Scientist: What is the target?

Colleague: A Saganbacteria protein containing a polymerase beta nucleotidyltransferase domain. The site is mostly loops, with some helix alongside. All structures and binding outcomes here come from computation, not experiment.

Scientist: The target sequence: MVNPASEKILSDVKVIVLRVILNYLPQKNVFIFLFGSQVSKEEFSASDIDVGLLCDDKVDNSILVKIKDEIAEKVRTLRHIDLIDFNTVNDKLFLESALRRIIIWHETPKSKIYLDNLKKRLGV

The starting minibinder, our first incumbent: SVTSDSFLRNVDIYKLTTSQLKKIYRALVIAIERDDVRKAELVYRVLKRVFDELGPVLPELMREDLRELIAIYEKKKAAQ

Folding the sequences together gives this model.
Amino acid sequence: MVNPASEKILSDVKVIVLRVILNYLPQKNVFIFLFGSQVSKEEFSASDIDVGLLCDDKVDNSILVKIKDEIAEKVRTLRHIDLIDFNTVNDKLFLESALRRIIIWHETPKSKIYLDNLKKRLGV
Amino acid sequence: SVTSDSFLRNVDIYKLTTSQLKKIYRALVIAIERDDVRKAELVYRVLKRVFDELGPVLPELMREDLRELIAIYEKKKAAQ
Repeated sequence: MVNPASEKILSDVKVIVLRVILNYLPQKNVFIFLFGSQVSKEEFSASDIDVGLLCDDKVDNSILVKIKDEIAEKVRTLRHIDLIDFNTVNDKLFLESALRRIIIWHETPKSKIYLDNLKKRLGV
Repeated sequence: SVTSDSFLRNVDIYKLTTSQLKKIYRALVIAIERDDVRKAELVYRVLKRVFDELGPVLPELMREDLRELIAIYEKKKAAQ
């Protein structure tokens, strides 16, 4: 069970993250999810908040930097938000570990397919 | 840099910006993860002062972040 403070913090972060990403990528089908220590319930719950993003292709780096900067500016937690574009990740072990357990924050029918294809390629 | 030993030893916590506080917060997270006891204790002392002296005027979520991280470190310290 998630600590009440952690649930409140994650909810606040989710709202801001979704708002910023969808504002910068209004015409794209995106899949946005929480992964890592906040999902796997690792003992050190004060760690970074790891957020995954998956589109049809990698997001242009200049846009991704702007998204990361605005999220960092607007979040009301002291915790670091680590936003990762999963189309840029080549480490198979990292991908397998991260995708083992996620919490979906946003999806569309099309972007759900992007996740399914990635999982199929990894054999998970 | 706000995470250097010199800065942390001499910091005026009443002049910290939110951005600086976030960096100092993360420095303790990293020091704990690396089991860097010396650095962790140095950073902890600053954050403890912030929590004790500025806690009532911090935004609620930031105060909660500090309380949790401080508790985690104090528990680890007591177990050693």

I begin with L21->A + E33->N + L66->E. Both binder leucines rest on target L78, and E33 on target F44. Variant and incumbent bind about equally: true or false?

Colleague: False; predicted binding is far worse. E66 still meets target L78, but A21 hardly reaches it, and N33 leaves target F44. Poorer cover of these hydrophobic side chains may be the cost.

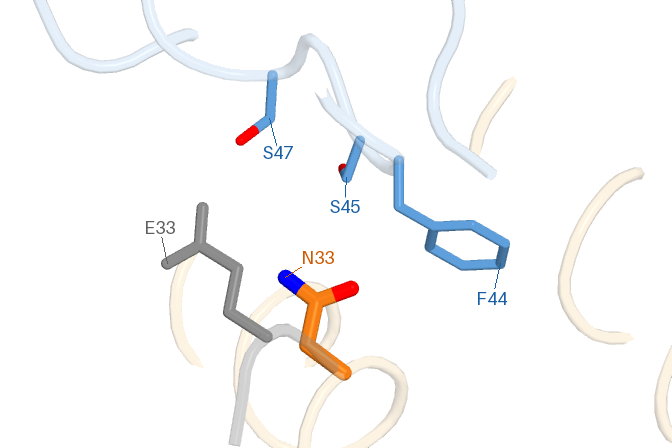
E33->N near target F44, S45 and S47, with the old side chain gray, the new one orange and target residues blue. Here and below, any dashes link polar atoms that lie close in one sampled model; some don't hold up in repeat predictions, and the text doesn't count them.

Scientist: In E33->K + E64->T, the old glutamates touch target F44 and A5 respectively. Am I right that it binds more poorly?

Colleague: No, it is predicted to bind better and becomes the incumbent. K33 keeps target F44 and forms a salt bridge with target E43, while T64 only grazes the target. The charge pairing plausibly helps, though neither change is tested alone.

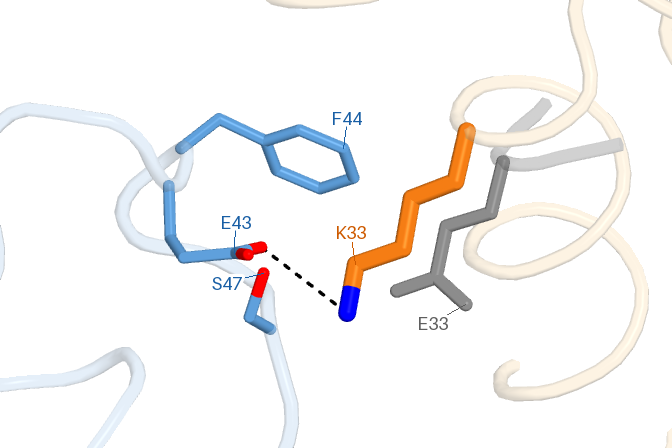
E33->K beside target E43, F44 and S47.

Scientist: Rate R26->N + V29->N + D65->L. R26 pairs with target D48 and touches H80; V29 meets target F44 and S47; D65 hydrogen-bonds to target T77 and the L78 backbone, and pairs with R79.

Colleague: Very harmful, by prediction: no reliable complex emerges. The new side chains are uncharged, so the lost salt bridges are suspects.

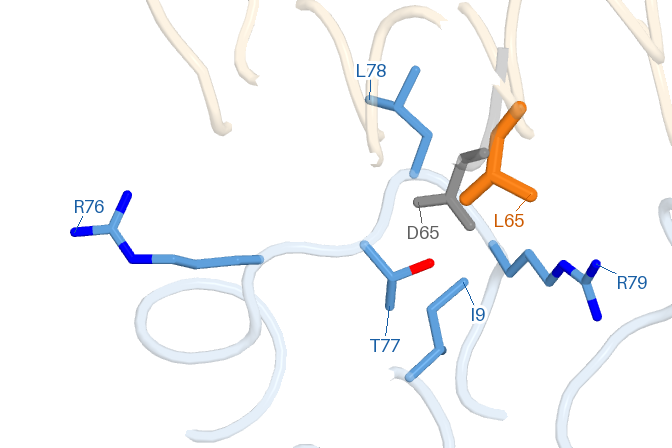
D65->L near target T77, L78 and R79.

Scientist: R26->M + K33->E + D65->S replaces the partners of target D48, E43 and R79. True or false: binding stays about equal?

Colleague: False; it is predicted to be far worse, with no dependable placement. Methionine and serine cannot form salt bridges, and E33 may repel target E43.

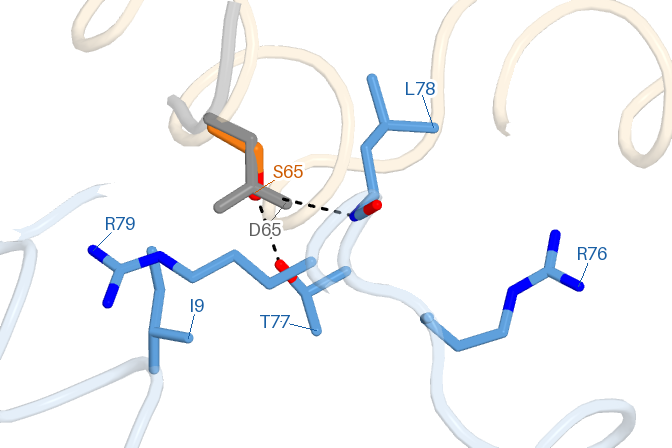
D65->S near target T77, L78 and R79.

Scientist: Y25->L + R26->K + K33->F alters the tyrosine lying on target L78 and R79, and the partners of target D48 and E43. Is binding poorer?

Colleague: Yes, far poorer in the prediction, with no settled arrangement. Keeping a positive charge at binder position 26 is not enough in this combination.

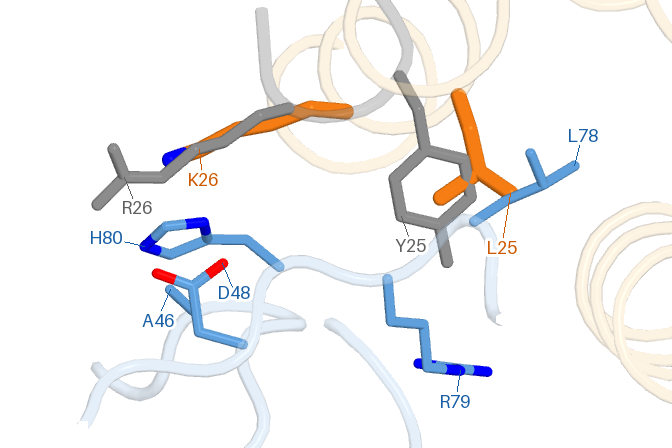
Y25->L + R26->K near target D48, L78, R79 and H80.

Scientist: How do you rate R26->M + D65->N, at the residues paired with target D48 and R79?

Colleague: Severely harmful, most likely; the modelled binder finds no convincing position. Asparagine resembles aspartate in shape but lacks its charge, which suggests that one or both charge pairs matter.

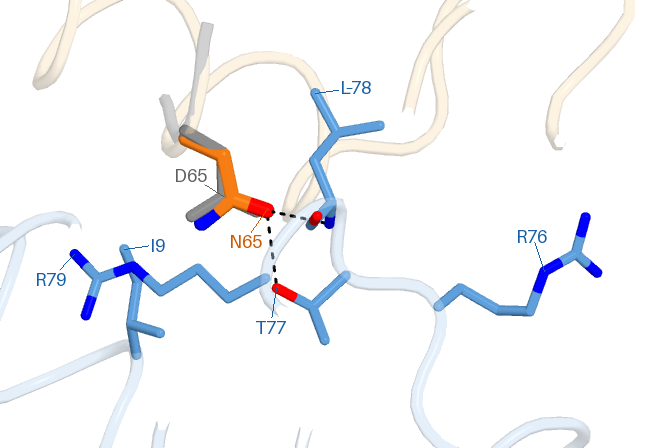
D65->N near target T77, L78 and R79.

Scientist: Take R26->Q + I72->E. R26 contacts target D48 and H80, and I72 target F44. About equal, true or false?

Colleague: False; predicted binding is worse. Q26 keeps target H80 and hydrogen-bonds to the L78 backbone. E72 keeps target F44 and hydrogen-bonds to S45 and the A46 backbone. These gains apparently fall short of replacing the salt bridge.

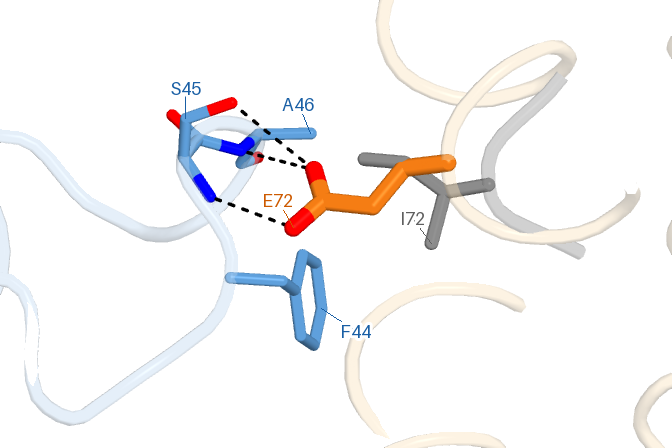
I72->E beside target F44, S45 and A46.

Scientist: Now K22->L + E68->K. K22 hydrogen-bonds to the target A72 backbone and touches L78; E68 touches target A5 and pairs with R79. Would you agree it binds less well?

Colleague: Yes, much less well, as modelled. L22 retains only target L78, and K68 lies against target I9. Both polar links vanish, and lysine near target R79 may be unfavorable.

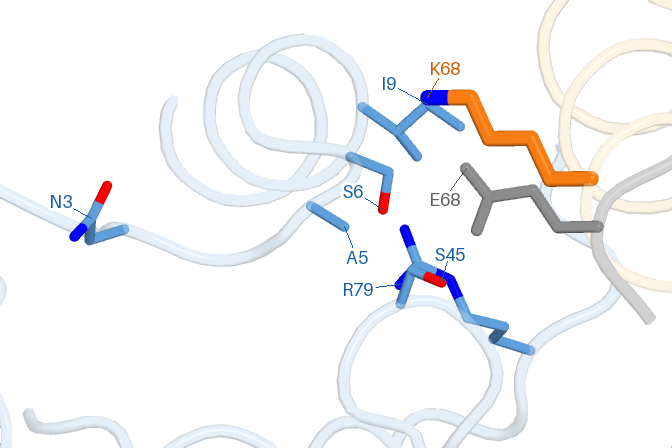
E68->K near target A5, I9 and R79.

Scientist: Rate L21->F + I72->F, where the old residues sit on target L78 and F44 respectively.

Colleague: Beneficial by prediction, so this is the new incumbent. F21 stays on target L78, although binder L66 loses it, and F72 meets target E43 as well as F44. Broader rings may cover these hydrophobic spots better.

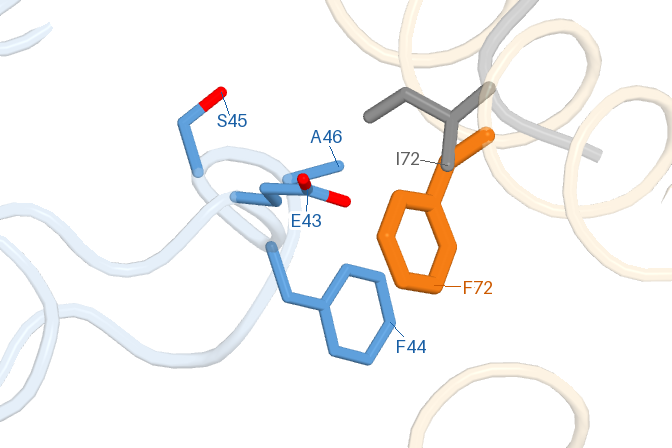
I72->F beside target E43 and F44.

Scientist: Next is E68->Y + F72->M. E68 now only brushes the target, and F72 touches target E43 and F44. Is it true that binding is comparable?

Colleague: No, it is computed to be far worse. Y68 contacts target N3, S45 and A46, hydrogen-bonding to S45, while M72 keeps only target F44. Losing the ring at binder position 72 may outweigh those additions.

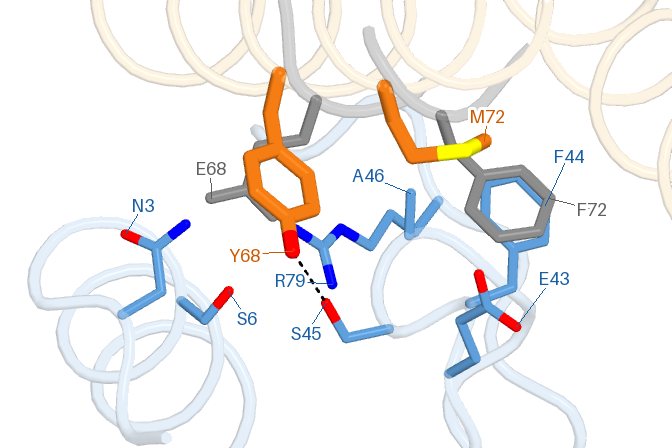
E68->Y + F72->M near target N3, F44, S45 and A46.

Scientist: Consider V29->K + L61->I + L66->A. V29 touches target F44 and S47, L61 target I9, D12 and R76, and L66 grazes target L78. I suspect weaker binding; your opinion?

Colleague: The prediction agrees: far weaker. I61 adds target T77, and A66 remains marginal. K29 moves to target A46 and pairs with D48, while binder R26 loses that salt bridge. The lysine may be competing with the arginine.

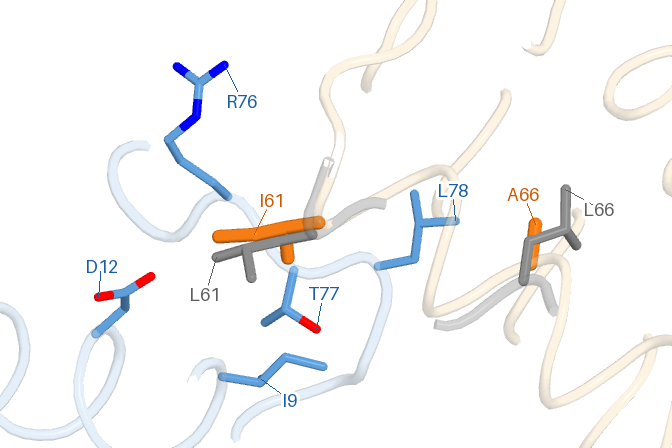
L61->I + L66->A near target I9, D12, R76, T77 and L78.

Scientist: Your rating for M62->L + F72->H? M62 rests on target L78, and F72 on target E43 and F44.

Colleague: Strongly harmful, the prediction says. L62 adds target T77, while H72 holds only target F44. A smaller, more polar ring may suit that phenylalanine poorly.

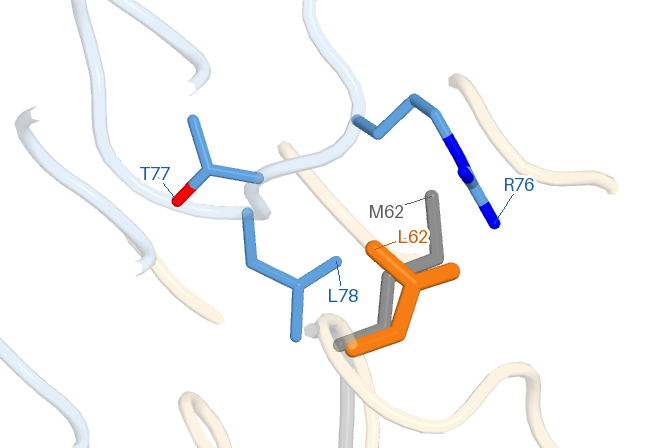
M62->L beside target R76, T77 and L78.

Scientist: F21->L + M62->Q + F72->L changes two residues on target L78 and the ring on target E43 and F44. True or false: it matches the incumbent?

Colleague: False; expected binding is far worse. L21 and Q62 still touch target L78, and L72 target F44. The contacts explain little, though weaker hydrophobic packing is plausible.

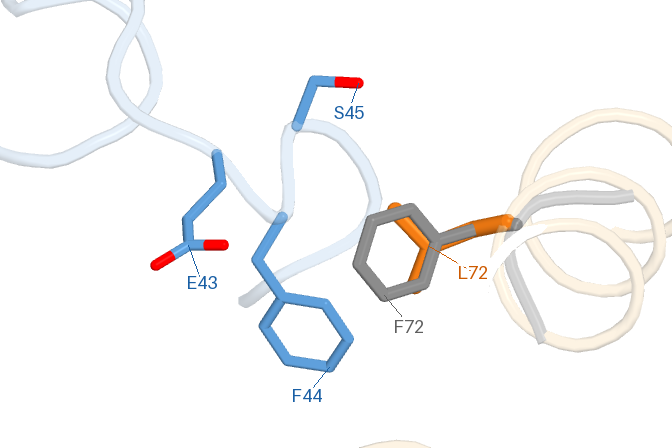
F72->L beside target E43, F44 and S45.

Scientist: Does Y25->I + D65->M bind more poorly? Y25 hydrogen-bonds to the target A46 backbone and lies on L78 and R79; D65 has polar links to target T77, L78 and R79.

Colleague: Yes, predicted binding falls sharply, leaving no trustworthy complex. These hydrophobic replacements presumably cannot reproduce the polar links.

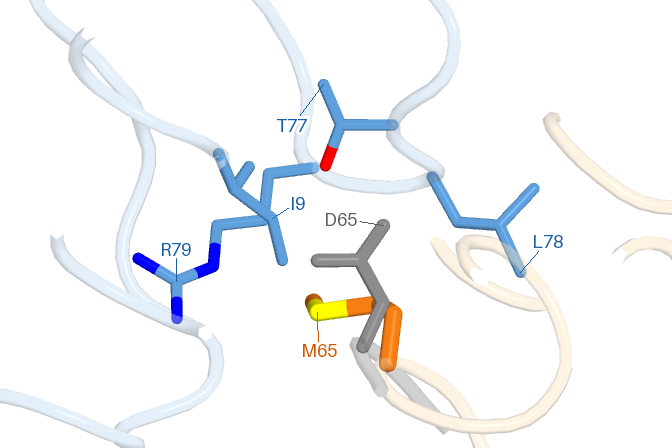
D65->M near target T77, L78 and R79.

Scientist: Rate G55->S + P56->D + L61->Y. G55 and P56 make no lasting target contact; L61 touches target I9, D12 and R76.

Colleague: Beneficial, as predicted, and it becomes the incumbent. Y61 covers target I9, R76 and T77. Binder K33 gains hydrogen bonds to target S37 and S47, while binder K22 loses its bonds to the target backbone. The ring may fit better, but S55 and D56, still without steady contacts, could act indirectly.

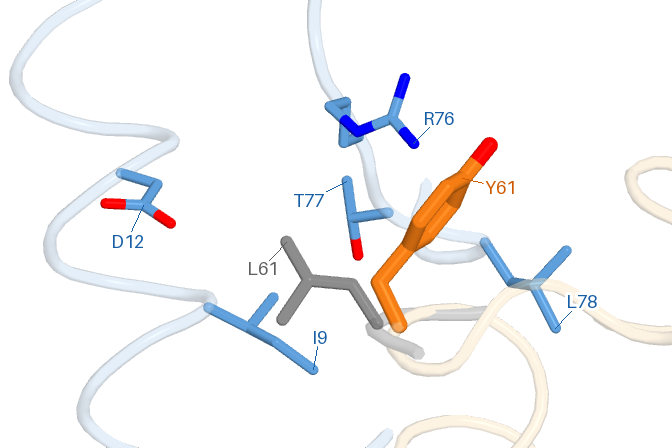
L61->Y near target I9, D12, R76 and T77.

Scientist: With R26->N + V29->I, we replace residues touching target D48 and H80, and target F44 and S47. About equal, true or false?

Colleague: False; modelled binding is far worse. N26 hydrogen-bonds to the target L78 backbone but loses D48 and H80, and I29 merely skims target A46 and S47. Asparagine is probably too short and neutral to stand in for arginine.

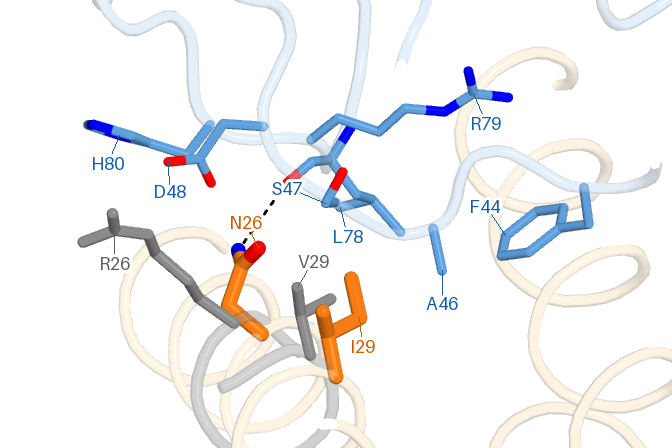
R26->N + V29->I near target F44, D48, L78 and H80.

Scientist: Which design comes out best?

Colleague: The one carrying L21->F + E33->K + G55->S + P56->D + L61->Y + E64->T + I72->F. Its interface is modelled confidently, and its predicted binding is far better than at the start.

Its sequence: SVTSDSFLRNVDIYKLTTSQFKKIYRALVIAIKRDDVRKAELVYRVLKRVFDELSDVLPEYMRTDLRELIAFYEKKKAAQ

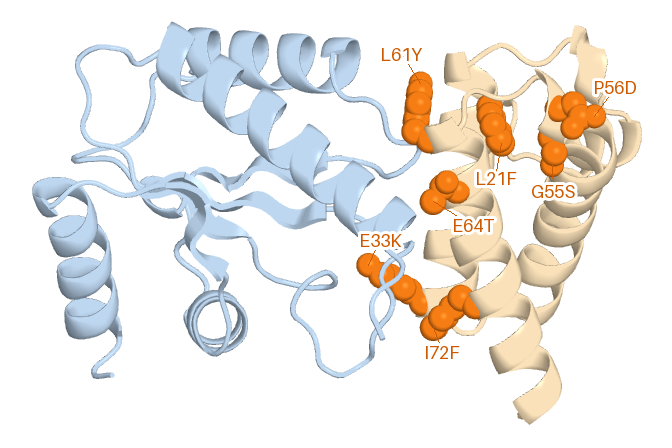
The final complex, with the target pale blue, the binder pale orange and changed side chains as orange spheres.

Scientist: What does this target want from a binder?

Colleague: The predictions favor hydrophobic cover from the binder's second and fourth helices. Binder F21, Y25 and M62 cover target L78; binder V29, I32, L69 and F72 surround target F44; and binder Y61 lies across target I9, R76 and T77. Aromatic rings at binder positions 21, 61 and 72 accompany gains.

They also favor matched polar partners: binder R26 for target D48, binder D65 for target T77 and R79, and binder K33 near target S37, E43 and S47. Every variant replacing R26 or D65 fares worse, although changes always come in groups, so individual credit is inferred. The predictions argue against neutralizing that arginine or aspartate, giving up the rings at binder positions 25 and 72, or placing lysine at binder positions 29 or 68.